Mutating a nanobody against RsfS

The target is ribosomal silencing factor RsfS from Alphaproteobacteria.

Target sequence: MKKPKTLSSKQLLEFTLKSLENDKGIDIVSIDLVGRSSIADYMIVASGNTVRQVTAMANNLIKKYKEAGIKTPSPEGMSNGDWVLIDANDILVHIFRPEVRDFYSLEKMWEKSVEEITSDIIKN

Starting nanobody, numbered sequentially along the chain: QVQLVETGGGLVQPGGSLRLSCTASGFTIDFFIMTWYRQAPGKQRELVAVIVTLDGSTNYTDSVRGRFTISRDNTKNMVYLQMNSLKPEDTAVYYCNVARGGSWGQGTQVTVSS

Co-folded model of the target and the binder:
Amino acid sequence: MKKPKTLSSKQLLEFTLKSLENDKGIDIVSIDLVGRSSIADYMIVASGNTVRQVTAMANNLIKKYKEAGIKTPSPEGMSNGDWVLIDANDILVHIFRPEVRDFYSLEKMWEKSVEEITSDIIKN
Amino acid sequence: QVQLVETGGGLVQPGGSLRLSCTASGFTIDFFIMTWYRQAPGKQRELVAVIVTLDGSTNYTDSVRGRFTISRDNTKNMVYLQMNSLKPEDTAVYYCNVARGGSWGQGTQVTVSS
């Protein structure tokens, strides 16, 4: 085992949620992917009101992961700050500006059938 | 920044086939609802097809059901639209997008003409 810490995926989730909460993340949601996808155990979605808040939340989380010995690849989307993706292996973290979050409707994919999603899209 | 680039359009005879490609950058399609829309001259942009990229489930507007197939390749970060049995009514600029719309690319022109 080459994990820098012996954190379970649930412990990593709690660590991550605490970091986002400490940085005043808005509408923080975690989605349990176990039994639904092999890509991660959890997905977290959160918002920051500005590009600066989004990038600060992302940078602080990455710094805390590094300090805890948790290895992550470079985040996607940091230069723009509308949407940042941090892949912490067992956990995928999405940080959005609120209007960008609404347009991507990420959370709906887990709660609705494709027929319901299609109907929602057609209604505008 | 999120970018979606459509390719593969062209001129084709009725009954023909085309395969459109959508290259995504700035995000990973694996976690999103990907769509194809089209806009014919003088008409509103309309939904054509939907794919939930995570599980591969799909849906289509009635006018293309059975003729068009949306698919994806998550490793290439690409979405496709296979269009068979093309009709003059399918003539439009075709756009891919994330979920309900957002930043629109230039699209790719499909022209079905004798």

All structures and effects on binding here come from computational predictions of the interface, not from measurements.

What does Gly26Leu + Asp30Arg + Phe32Pro + Val52Ala, in CDR1 and CDR2, do to the starting nanobody?

Result: The design ranks far higher and becomes the reference. The model cannot place the starting nanobody reliably, but this one docks. Arg30 forms a salt bridge with target Glu76 and hydrogen bonds to the target backbone at Glu76 and Trp83, where the former Asp would have offered a like charge to Glu76. Leu26 also meets target Glu76, Pro32 rests against hydrophobic target residues Leu106, Met109 and Trp110, and Ala52 grazes target Val114. No single mutation can take the credit.

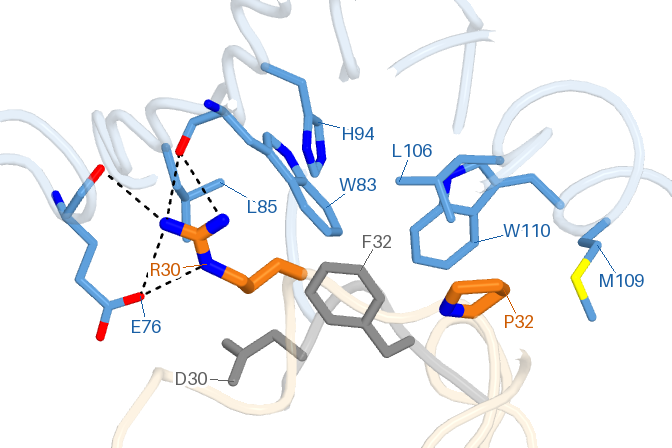
Asp30Arg and Phe32Pro near target Glu76, Trp83 and Trp110, with the old binder laid onto the new pose, old side chains gray, new ones orange and target residues blue. Each close-up shows one of several predicted models, with close polar atoms joined by dashes; the text goes by what most predictions agree on, which may be fewer bonds.

How does Leu54His in CDR2 fare?

Result: Predicted affinity is lower, so the reference stands. Leu54 nestles among target Leu33, Ser37, Ile39 and Trp110, with a backbone hydrogen bond to Ser37. His keeps only Trp110, and binder Arg30 loses its salt bridge and hydrogen bonds. A polar ring probably suits this mostly hydrophobic site poorly.

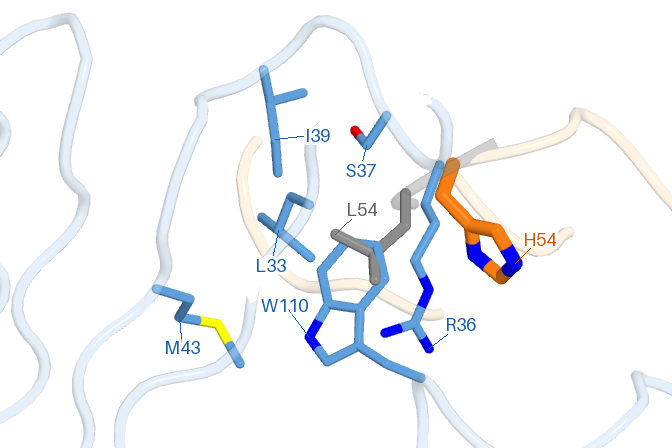
Leu54His beside target Leu33, Ser37, Ile39 and Trp110.

What about Leu54Gly at the same position?

Result: This mutation is computed to be strongly unfavorable. Gly only skims target Arg36 and Ser37. With no side chain, it presumably leaves empty the space that Leu fills.

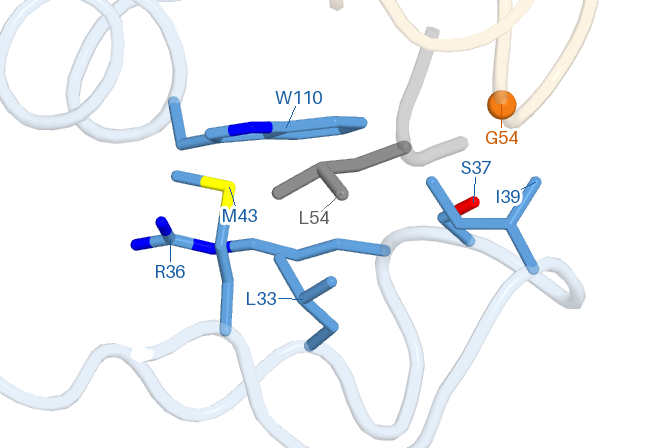
Leu54Gly with target Arg36, Ser37, Ile39 and Trp110.

What happens with Val50Phe in CDR2?

Result: The design ranks far lower. Val50 lies against target Val114 in the reference, whereas the variant has no reliable placement. The ring may be too large to fit beside this target helix.

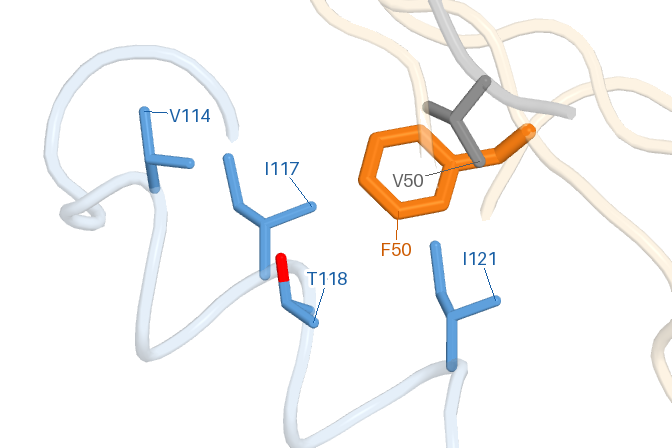
Val50Phe near target Val114, Ile117, Thr118 and Ile121.

How does Ile33Leu + Ser57Tyr + Thr58Ile + Arg100Pro, spanning all three CDRs, compare?

Result: The combination is predicted to be very harmful. In the reference, Ile33 contacts target Met109 and Ile117, Ser57 contacts target Val114 with Thr58 close by, and Arg100 brushes target Phe103 and Tyr104. The variant's docking is too uncertain to interpret, and the damage cannot be assigned to one mutation.

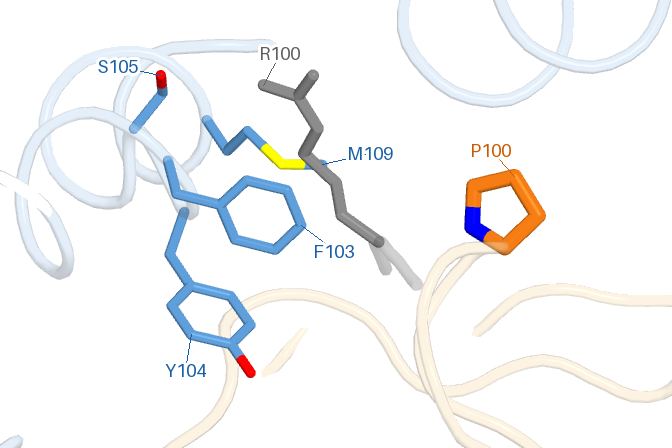
Arg100Pro near target Phe103 and Tyr104, with the variant laid onto the earlier design's pose.

What does Ser57Ile in CDR2 do alone?

Result: Predicted affinity is much lower. Ser57 sits against target Val114, but with Ile the model no longer settles on a binding mode. Although Val is a natural hydrophobic partner for Ile, there may be room here only for a small residue.

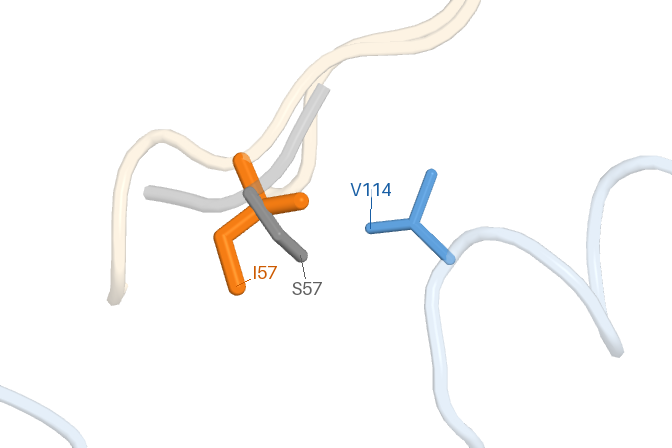
Ser57Ile beside target Val114.

What follows from Pro32Phe, which restores a starting residue in CDR1?

Result: This design ranks far below the reference. Phe keeps Pro's contacts with target Leu106 and Met109 but trades Trp110 for Tyr104. The nanobody shifts, and its Leu26 and Phe27 lose hold of target Glu76. The bulky ring may force the loop to sit differently.

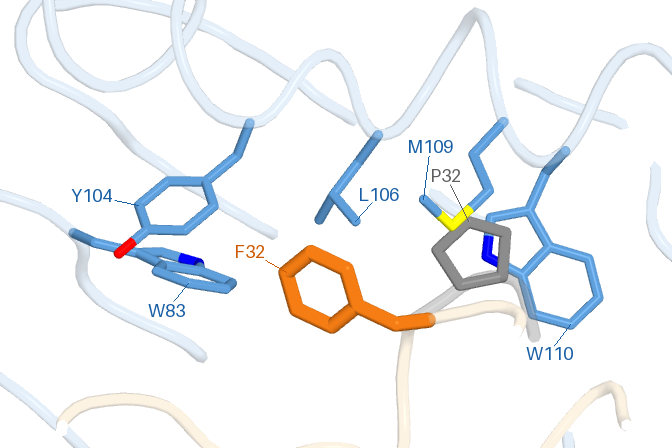
Pro32Phe among target Tyr104, Leu106, Met109 and Trp110.

What is the effect of Ile33Phe in CDR1?

Result: The mutation is predicted to be helpful and is carried into a new reference. Phe retains Ile's contacts with target Met109 and Ile117 and also reaches Lys112, Ser113 and Val114. Its broad face plausibly covers more of this surface. Elsewhere, binder Arg100 closes onto target Tyr104, while binder Val50 leaves target Val114.

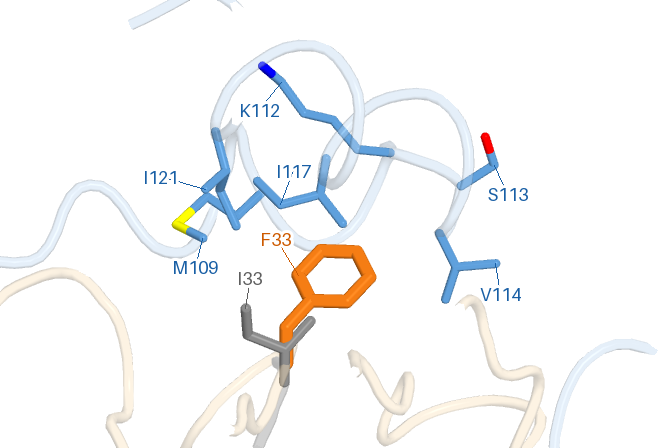
Ile33Phe with target Met109, Lys112, Ser113, Val114 and Ile117.

Where does Ile29Thr + Phe31Tyr + Phe33Tyr + Gly101Arg, in CDR1 and CDR3, rank?

Result: It ranks far lower. Thr29 lacks Ile's contact with target Leu85, and Tyr33 gives up target Lys112, Ser113 and Val114 while reaching Ile121. Tyr31 stays on target Trp83, now joined by binder Arg101, and the nanobody moves. Added polarity at hydrophobic contacts is a possible cause, but the mutations are not separated here.

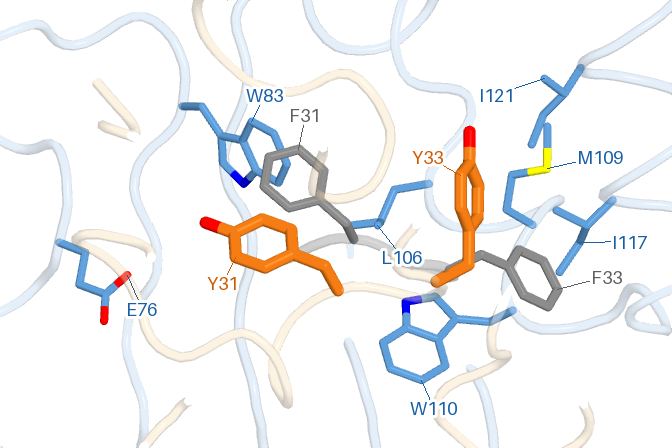
Phe33Tyr and Phe31Tyr near target Trp83, Met109, Ile117 and Ile121.

How does CDR2 respond to Leu54Phe?

Result: The change is computed to be highly unfavorable. Phe still touches target Ser37 and Trp110 but loses Leu33, Ile39 and the backbone hydrogen bond. Taken with His and Gly, this suggests that Leu's shape matters as well as its hydrophobicity.

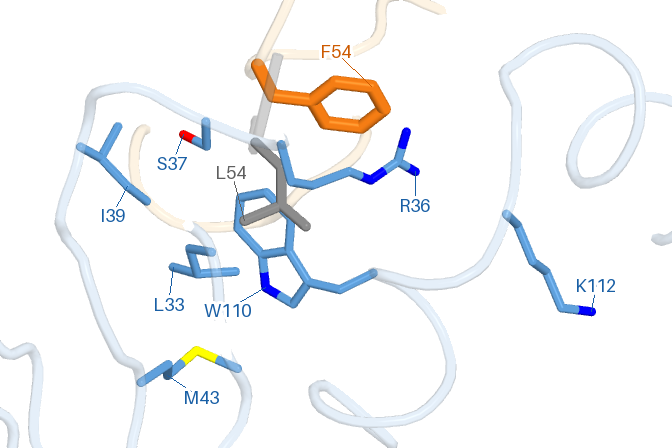
Leu54Phe beside target Leu33, Ser37, Ile39 and Trp110.

And what of Ser57Leu in the same loop?

Result: Predicted affinity is far lower. Both Ser and Leu contact target Val114, so the contacts do not explain the drop. As with Ile, the outcome is consistent with a preference for a small or polar residue.

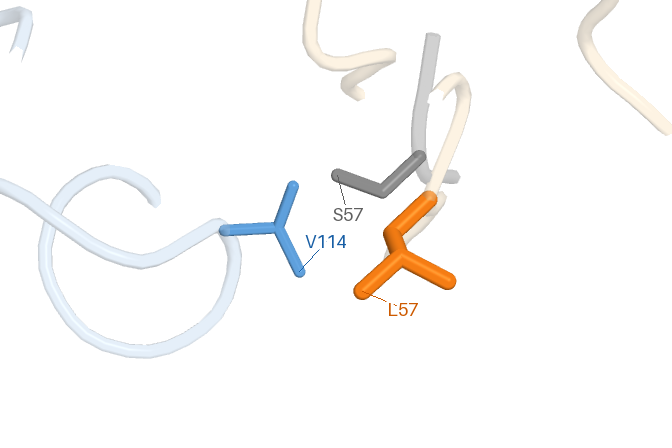
Ser57Leu next to target Val114.

What does Pro32Leu in CDR1 bring?

Result: The design ranks higher and becomes the reference. Leu32 contacts target Tyr104 in place of Leu106, Met109 and Trp110, and its neighbors rearrange. Binder Val2 and Phe27 also gather on Tyr104, and Phe27 leaves target Glu76 and gains Trp83. Binder Phe31, previously against target Trp83 alone, now also reaches Leu85, Leu92, His94 and Leu106. The gain may come from this wider hydrophobic fit more than from Leu's own contact.

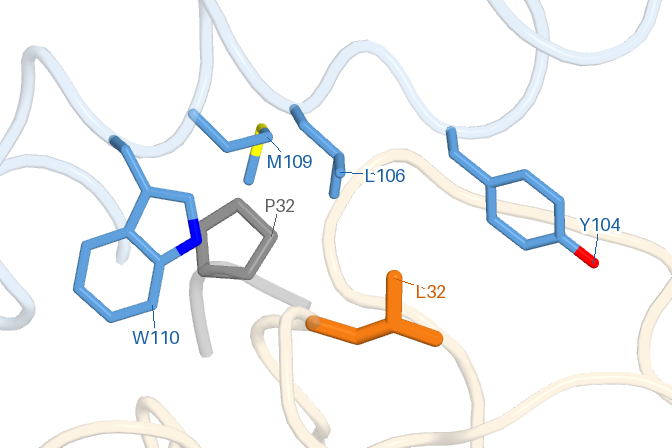
Pro32Leu with target Tyr104, Leu106, Met109 and Trp110.

How does Phe33Val + Ile51Asn + Asp55Glu + Val98Ser, across the three CDRs, perform?

Result: The set is predicted to be strongly harmful. Val33 keeps target Met109 and Ile117 but misses Trp110 and Val114, which Phe reaches in the current reference. Glu55 has Asp's charge, yet loses its salt bridge to target Arg36 and its contacts with Ser37 and Trp110. Positions 51 and 98 have little target contact before or after. The losses at 33 and 55 are plausible causes, though neither is isolated.

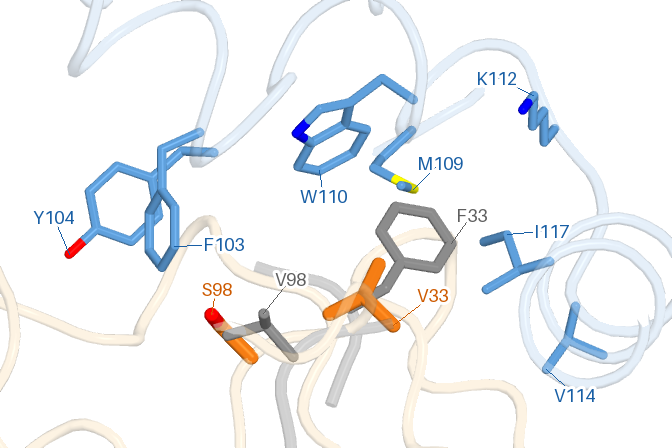
Phe33Val and Val98Ser near target Phe103, Tyr104, Met109 and Ile117.

What comes of Leu26Gly + Arg30Ser + Leu32Gly + Arg100Phe in CDR1 and CDR3?

Result: The design ranks much lower, and its position on the target is uncertain. It removes the Arg30 charge that pairs with target Glu76 and the Leu32 side chain that meets target Tyr104. It also replaces Arg100, which hydrogen bonds to the backbone of target Phe103. Leu26 has no consistent target contact in the reference, but the new glycines could loosen CDR1. Any of these changes may contribute.

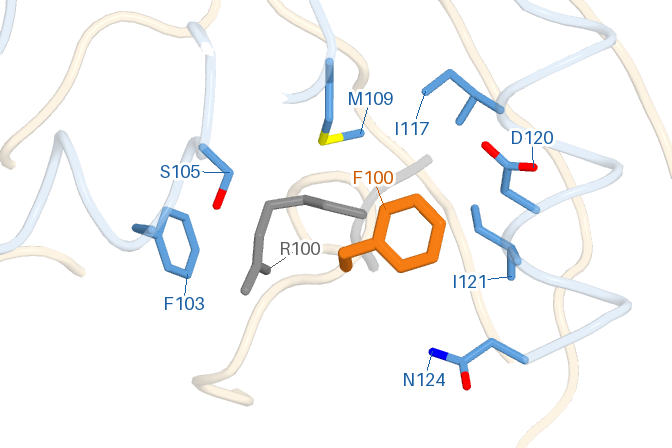
Arg100Phe with target Phe103, Met109, Ile117 and Ile121.

What does Phe31Gly do in CDR1?

Result: Predicted affinity falls sharply. Phe31 fits among target Trp83, Leu85, Leu92, His94 and Leu106 and makes a backbone hydrogen bond to Trp110. Gly leaves only faint contact with Leu106 and Trp110, which suggests that the ring is a central anchor.

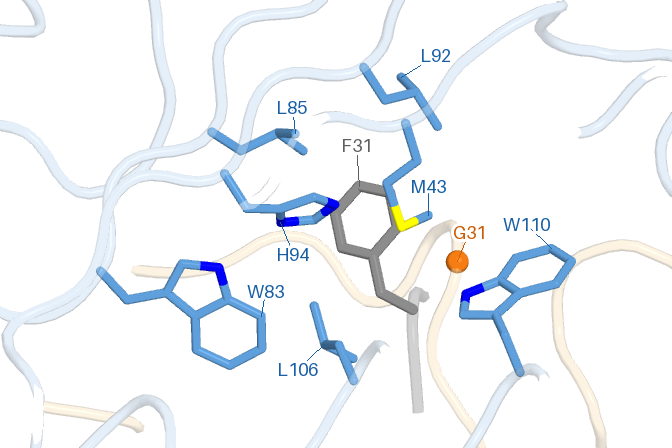
Phe31Gly amid target Trp83, Leu85, Leu92, His94 and Leu106.

How does Phe31Val + Leu32Met + Arg100Leu + Gly101Leu, in CDR1 and CDR3, turn out?

Result: The combination is computed to be very unfavorable. Met32 adds target Trp83 and Leu106, and Leu101 lies against target Phe103 and Tyr104. However, Val31 falls short of target Leu85 and Leu92, and Leu100 moves to target Ile121, losing Arg's hydrogen bond to Phe103. The new hydrophobic contacts apparently do not make up for what the set removes.

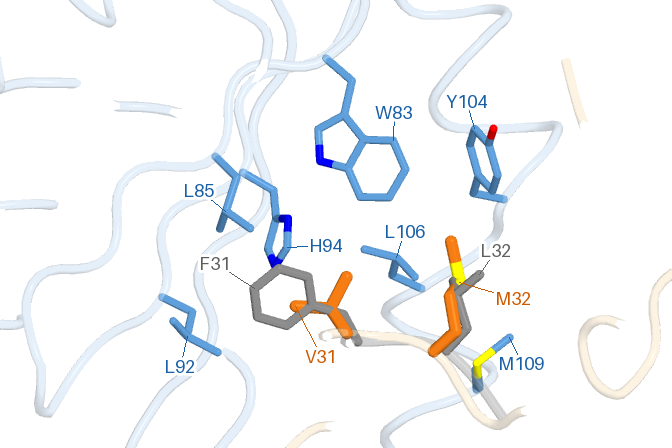
Phe31Val and Leu32Met near target Trp83, Leu85, Leu92 and Tyr104.

What does Phe31Tyr do by itself?

Result: It ranks far lower, and Phe31 stays. Tyr keeps target Leu85, Leu92, His94 and the backbone hydrogen bond but loses Trp83 and Leu106. The salt bridges from binder Arg30 to target Glu76 and from binder Asp55 to target Arg36 also disappear. The hydroxyl is probably hard to accommodate in this largely nonpolar site.

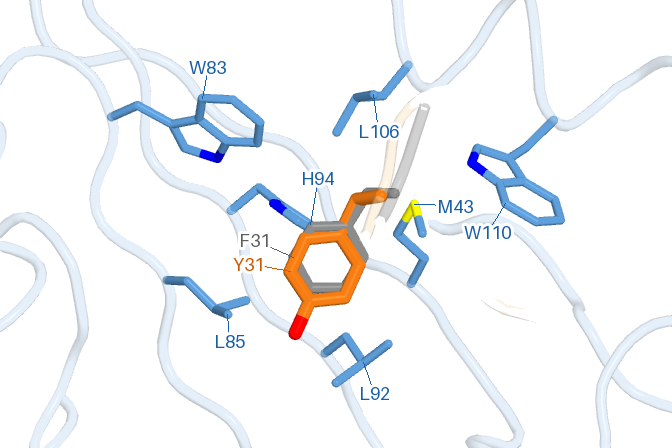
Phe31Tyr among target Trp83, Leu85, Leu92, His94 and Leu106.

The best design overall is the reference established by Pro32Leu. It differs from the start by Gly26Leu + Asp30Arg + Phe32Leu + Ile33Phe + Val52Ala, ranks far higher, and has a confidently predicted interface.

Final sequence: QVQLVETGGGLVQPGGSLRLSCTASLFTIRFLFMTWYRQAPGKQRELVAVIATLDGSTNYTDSVRGRFTISRDNTKNMVYLQMNSLKPEDTAVYYCNVARGGSWGQGTQVTVSS

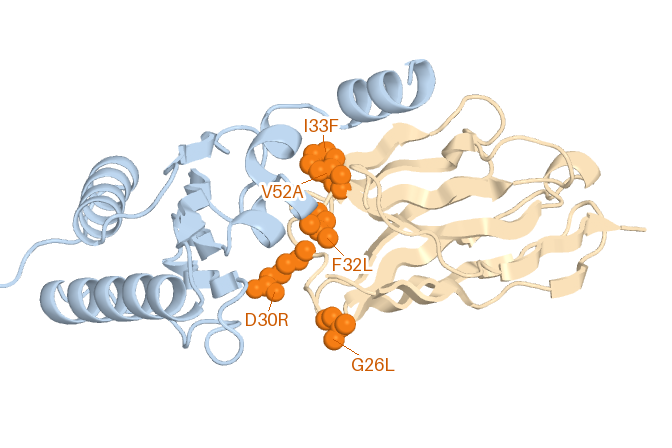
The whole final complex, with the target pale blue, the binder pale orange and side chains that differ from the start as orange spheres.

Against RsfS, the predictions favor closely fitted hydrophobic side chains in CDR1 and CDR2. These are Phe31 on the target strands bearing Trp83, Leu85, Leu92 and His94, Leu32 at target Tyr104, Phe33 across target Met109, Trp110, Val114 and Ile117, and Leu54 beside target Ile39 and Trp110. Around them, Arg30 pairs with target Glu76, Asp55 with target Arg36, and Arg100 with the backbone of target Phe103, although these positions are only ever mutated in combinations.

The predictions also favor keeping Ser57 small and Val50 compact where they face the target helix carrying Val114 and Thr118. They argue against Gly or Tyr at 31, Phe at 32 or 50, His, Gly or Phe at 54, and Ile or Leu at 57. Extra bulk is expected to help only where its shape suits the target, as with Phe at 33.